The target is a bacterial Roadblock/LAMTOR2 domain-containing protein: MAFSQEKIPAPQRLIEEEIAKVVNLGNIRAAFLFSEEGLSLAEVPGDNTTSVSQALELALSVQDAVNLLNEREQLQGTRELIFVTHSRTRYVIRYFKAFAQRVTLVLIVPPGKTYRAHTNRIIRAIKNISKL

The starting minibinder, 63 residues long, is: MSKEEIVKFLKKGQKNGLYFVKEDGSELEASPNKLFYTDKDGKVYEFESDEIEELVDFFNKVQ

The two are predicted to dock like this:
């Protein structure tokens, strides 16, 4: 029996549906969206073996590195970071404002696939959903 | 993160490739054989592949 519940979190289902459309095209293998504090706002793991916790750990390490290097003017306003693995899979990390905060989107992109148009579509969808 | 932790992270990323782009168009490329920063005006600062700490110092010096 449910006792009591907090307010509905961000519209995670809508975001995951939009991401899943892109994952089904094959250019993006998986995607994870995190709040500024590291809460998972959306997860579409697909067939990818990377867990939510691994994606979060990478995103936090990147955020810390970017914040240190961004002090003052050097890396402030980082739009995109790409971390390449041994298998040539890319972790593409995008930072943008949604839900009144700076969120982090982590995309897992197979070798040789184009991703930018798909990434921008996902980001636009997230921003639109965040305004509901 | 401390400077030492940031240097360790960048070295890990350099192993297979780490790239970032700022909104102003400036870029960093760190790979096993190349360590480049390109500023917003297109000027390239080239570091030896083993000079991650010097690259971090470069960014701190401008601050």
């Amino acid at each position: 029996m449910a006792f009591s519940q907090e307010k509905i979190p961000a519209p995670q289902r809508l975001i995951e549906e939009e991401i899943a459309k892109v994952v089904n095209l094959g250019n993006i293998r998986a995607a994870f969206l995190f709040s500024e504090e590291g809460l998972s706002l959306a997860e579409v793991p697909g067939d990818n073996t990377t867990s939510v916790s691994q994606a979060l750990e990478l995103a936090l390490s990147v955020q810390d590195a970017v914040n240190l290097l961004n002090e003052r003017e050097q890396l402030q306003g980082t739009r995109e970071l790409i971390f390449v693995t041994h298998s040539r899979t890319r972790y593409v990390i995008r930072y943008f404002k949604a839900f009144a905060q700076r969120v982090t989107l982590v995309l897992i992109v197979p070798p040789g696939k184009t991703y930018r148009a798909h990434t921008n579509r996902i980001i636009r969808a997230i921003k639109n959903i965040s305004k509901l | 993160m401390s400077k030492e932790e940031i240097v360790k992270f960048l070295k890990k990323g350099q192993k297979n490739g780490l790239y970032f782009v700022k909104e102003d168009g400036s870029e960093l490329e760190a790979s096993p054989n190349k360590l480049f920063y390109t500023d917003k005006d297109g000027k390239v600062y080239e570091f030896e592949s083993d000079e991650i700490e010097e690259l971090v110092d470069f960014f701190n010096k401008v601050q």

The target site comprises a strand (R79 to T85), a helix bearing A65, L69 and R72, and the loop between them. The binder pairs its first strand with the target strand, while its helices face the target helix and loop. All structures and outcomes are computed rather than measured, with each effect judged by comparing predicted interfaces. Each mutant is made from and compared with the baseline, the best design so far.

What does F20I do in the binder's first strand? Computed binding goes up. F20 lies against target L69, L75 and L81. Isoleucine keeps only L81, but binder F9 now reaches target F83, so a smaller hydrophobic residue may let its neighbors settle better. F20I enters the baseline.

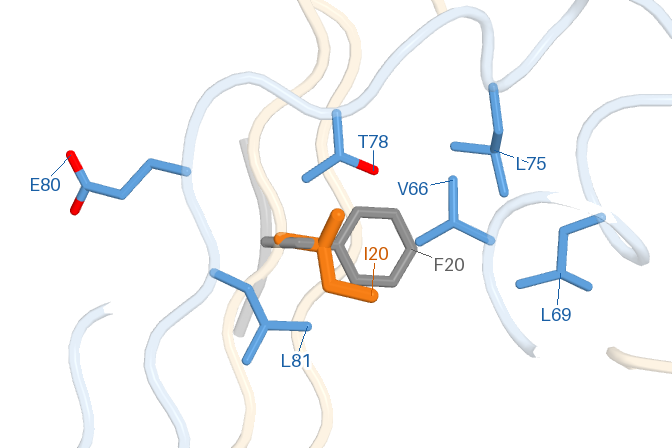
F20I near target L69, L75 and L81, with the old side chain gray, the new one orange and target residues blue. The close-ups each come from a single predicted structure, whose polar contacts are dashed; a bond that most other predictions lack is treated as absent in the text.

How does K22L, on the same strand, fare? It is predicted to be tolerated, with little change. Lysine hydrogen-bonds to target N70 and the Q76 backbone and touches L75 and G77. Leucine trades these for contact with target T78, apparently an even exchange. The baseline keeps K22.

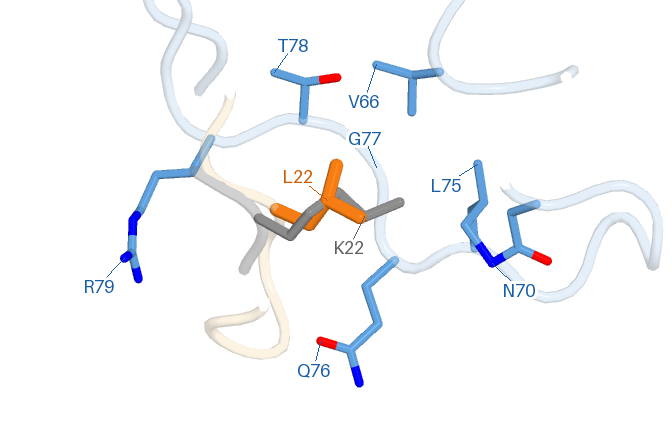
K22L beside target N70, L75, Q76 and T78.

What follows from G25D in the binder's second strand? Predicted binding is stronger. Glycine has no lasting contact with the target, whereas aspartate forms a salt bridge with target R79. That charge pairing probably explains the gain, and D25 is carried forward.

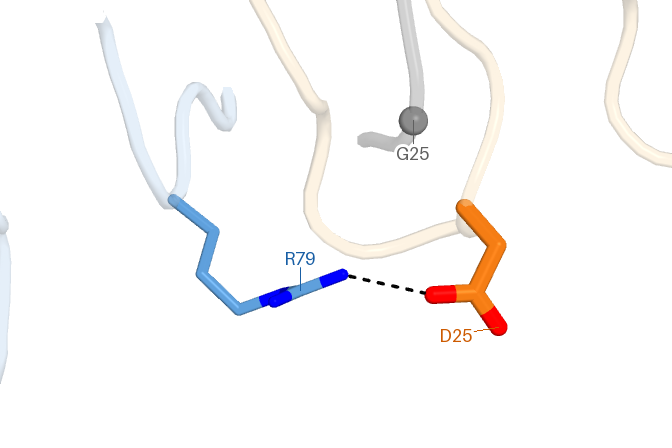
G25D with target R79.

What about F59N in the binder's second helix? The modelled interaction gets weaker. Phenylalanine rests against target Q74. Asparagine instead hydrogen-bonds to the backbone of target L69, as does binder Q63, but these bonds seem not to make up for the ring.

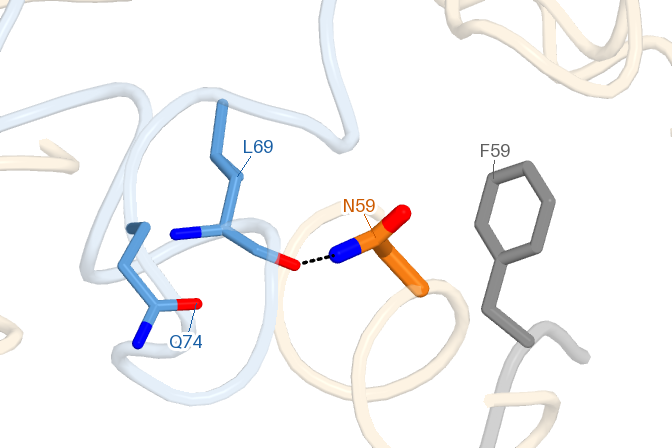
F59N with target L69 and Q74.

And F59H at the same position? Computed binding goes down. Histidine loses the contact with target Q74 and finds no steady replacement. Together with the asparagine result, this suggests that smaller, more polar side chains fill this spot poorly. F59 stays.

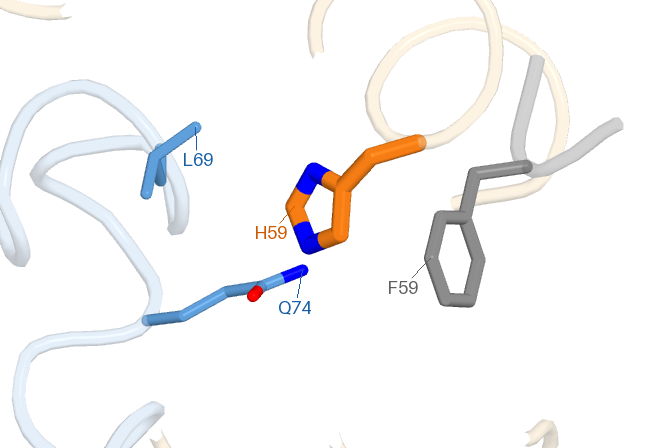
F59H beside target L69 and Q74.

How does the binder's first helix take I6E? The swap is predicted to be severely damaging. Isoleucine contacts target L69, while the glutamate mutant cannot be placed reliably on the target. A likely cause is the cost of burying a charge against leucine.

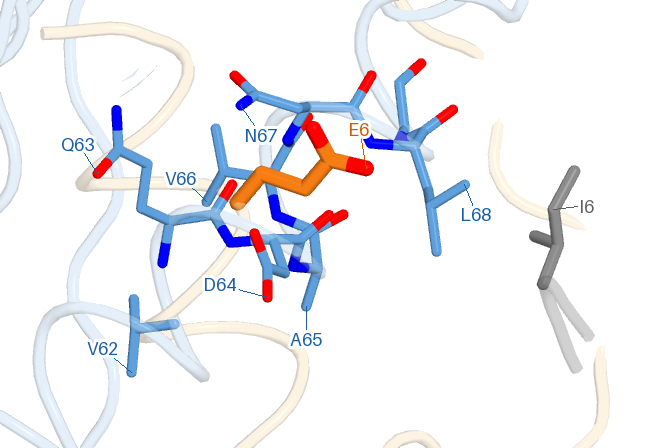
I6E laid onto the baseline pose, near target A65, L68 and L69.

What does N16D do in the loop before the binder's first strand? The predicted effect is negative. Both residues lie against target V84, T85 and H86, and aspartate adds a hydrogen bond to the H86 backbone. The contacts do not explain the loss.

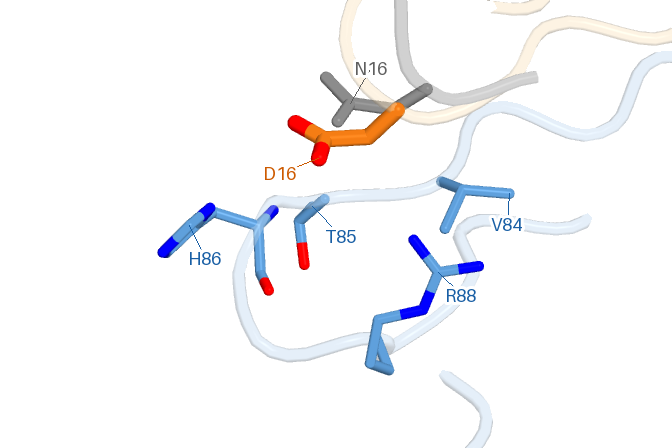
N16D among target V84, T85, H86 and R88.

What if N16D comes with Y19K and K34Y? Predicted binding is much weaker. Binder positions 16 and 19 both lose target V84, although K19 keeps its backbone hydrogen bond and contact with target I82. Neither residue at binder position 34 engages the target. Uncovering V84 may matter, but the added swaps cannot be separated.

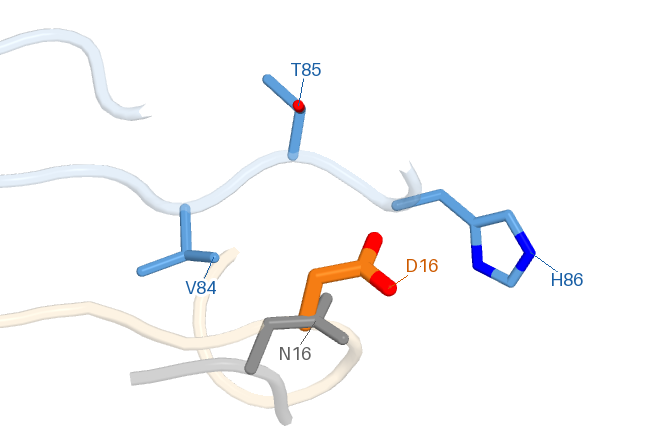
N16D in the triple mutant, with target V84, T85 and H86.

How do I6D, I20Y and N60Q act together? Computed binding goes down sharply. In the baseline, I6 meets target L69, I20 meets target T78 and L81, and N60 grazes target R72. The mutant has no dependable placement. Its charge at position 6 recalls I6E, though the bulkier tyrosine could also contribute.

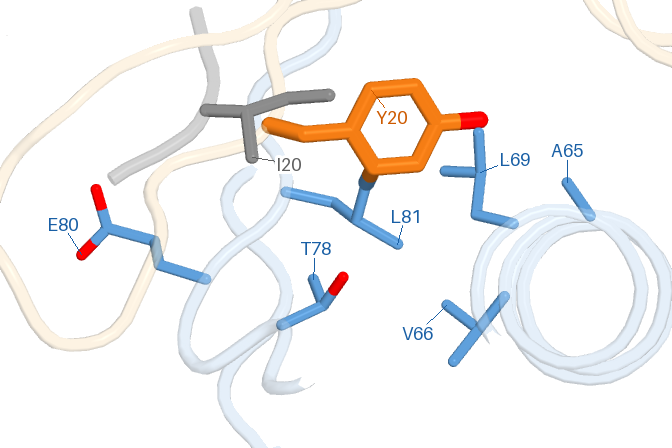
I20Y near target L69, T78 and L81.

What comes of Y19S, E23A and V62N? The modelled interaction gets weaker. Backbone hydrogen bonds to target I82 and G77 survive, but S19 gives up tyrosine's packing against target I82 and V84, and A23 no longer reaches target R79. Binder position 62 loses a faint contact with target Q74, and binder K22 leaves target L75. Backbone pairing seems to benefit from side-chain support, though no single swap can be blamed.

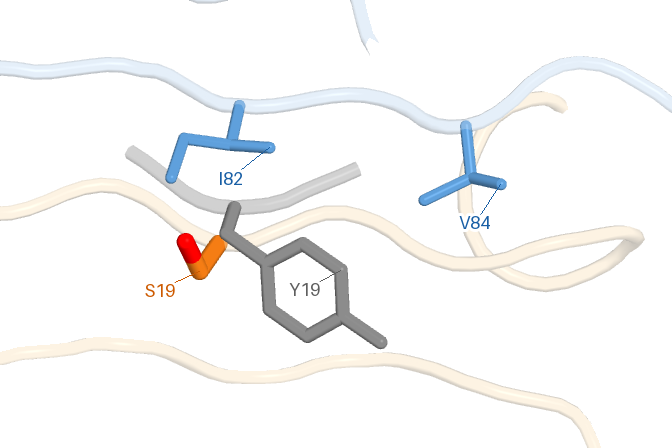
Y19S with target I82 and V84.

What happens with I6L, K22Q and F59Y? Predicted binding is stronger. The binder shifts, and L6 keeps target L69 while adding Q74 and L75, with a backbone hydrogen bond to Q74. Binder position 22 moves its hydrogen bond from the backbone of target Q74 to that of Q76, and Y59 only brushes the target loop.

Elsewhere, binder E5 gains a salt bridge with target R72, and binder I20 and V21 reach target L75 and E80, respectively. Binder L18 loses target L81, and binder Y19 loses target V84. A better hold on the loop may outweigh those losses, but the credit belongs to the set. All three swaps join the baseline.

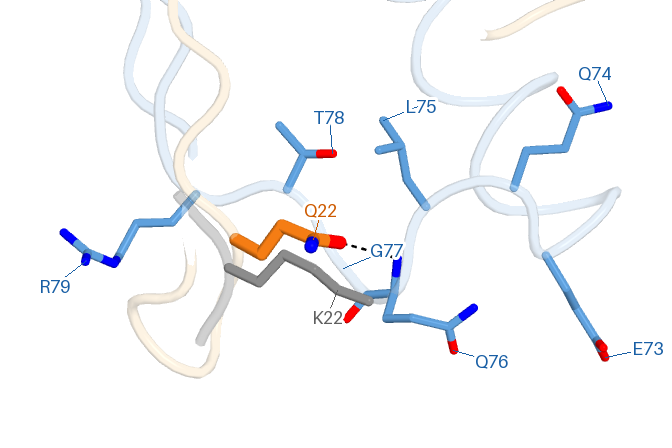
K22Q along the target loop, including Q74, L75 and Q76.

Where do M1K, L6V and Y59S lead? The predicted effect is strongly negative. Binder M1 and Y59 only skim the target loop, whereas L6 sits against target L69, Q74 and L75. The mutant yields no trustworthy arrangement. Valine may be too short to replace leucine, but it is not tested alone.

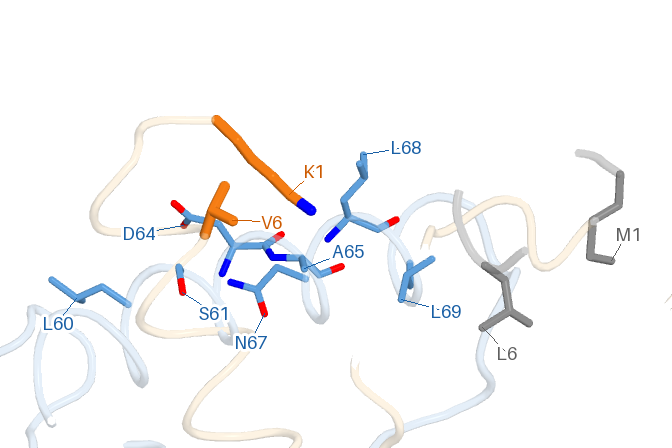
L6V and M1K laid onto the baseline pose, near target D64, A65, L68 and L69.

What does K3Y do near the binder's N-terminus? Computed binding goes down. Lysine lightly touches target Q74, and tyrosine just as lightly touches target L68. The binder shifts, bringing M1 against target D64 and A65, and L6 against target L68. Losing the E5 salt bridge to target R72 and the L6 contacts with target Q74 probably costs more than this gains.

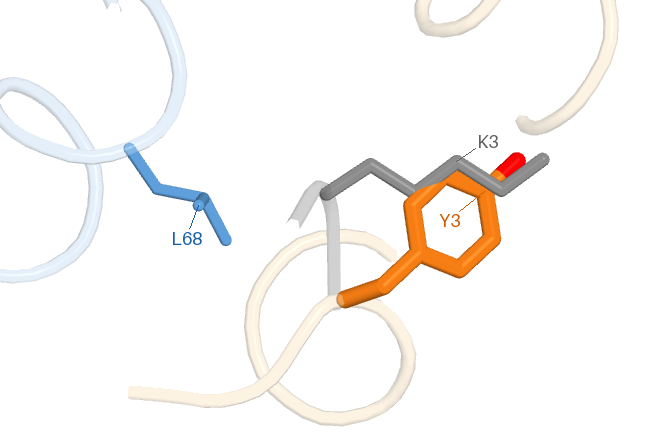
K3Y beside target L68, with the old binder laid onto the new pose.

How does L18A, in the binder's first strand, turn out? It is predicted to be highly damaging. Leucine lies against target F83, and with alanine the binder's position becomes uncertain. A methyl group presumably cannot supply the hydrophobic surface needed here.

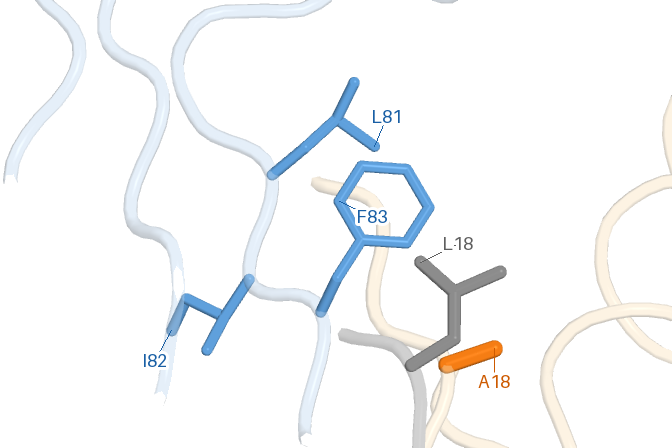
L18A laid onto the baseline pose, with target L81, I82 and F83.

What results from I20K, Q22L and D25G? The modelled interaction gets much weaker. The binder sits differently, and all three positions disengage: 20 from target L75 and L81, 22 from target Q76, and 25 from target R79. A charge in a hydrophobic spot and the missing salt bridge are both plausible causes.

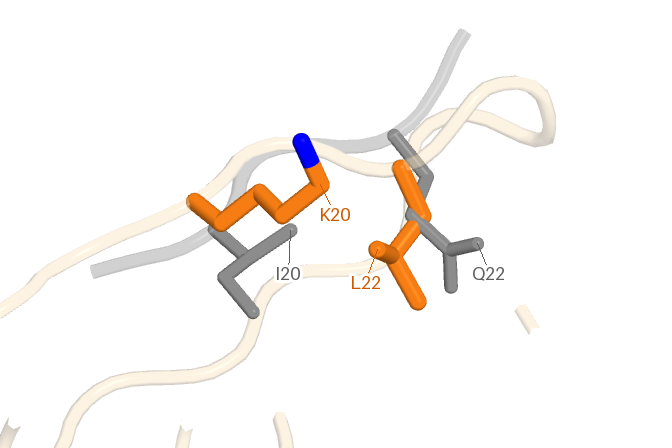
Q22L and I20K, with the old binder laid onto the new pose and no target residue near enough to draw.

What does D25I do on its own? Predicted binding is far weaker. Isoleucine cannot form aspartate's salt bridge with target R79, and no reliable complex emerges. Since aspartate also outperforms glycine, its negative charge probably matters. D25 stays.

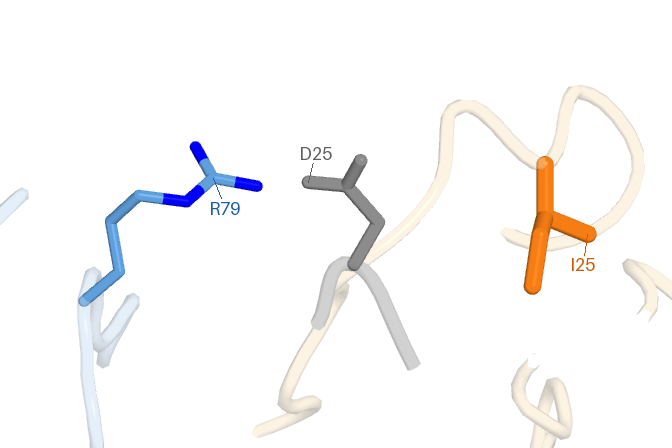
D25I laid onto the baseline pose, next to target R79.

The best design carries I6L, F20I, K22Q, G25D and F59Y, and its predicted binding is far stronger than the starting design's: MSKEELVKFLKKGQKNGLYIVQEDDSELEASPNKLFYTDKDGKVYEFESDEIEELVDFYNKVQ

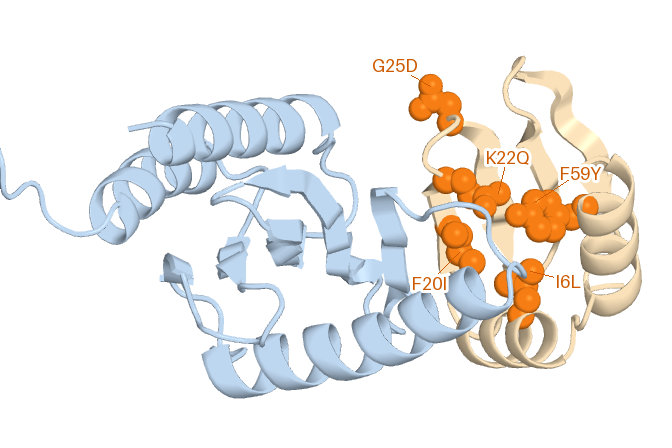
The final complex, with the target pale blue, the binder pale orange and side chains that differ from the start as orange spheres.

For this target, the predictions favor a binder strand that pairs its backbone with target R79, E80, I82 and V84, supported by hydrophobic side chains. Binder L18 covers target F83, a compact I20 meets target L75 and L81, and Y19 lies over target I82. From the first helix, binder L6 and F9 cover target L69 and its neighbors. Acidic residues complement the target's arginines: D25 with R79 has the most direct support, while E5 with R72 and E23 with R102 appear in the final model. Binder position 22 is more forgiving.

The predictions disfavor an acid at binder position 6, aspartate at 16, alanine at 18, tyrosine at 3, smaller polar residues in place of the large aromatic at 59, and loss of the negative charge at 25.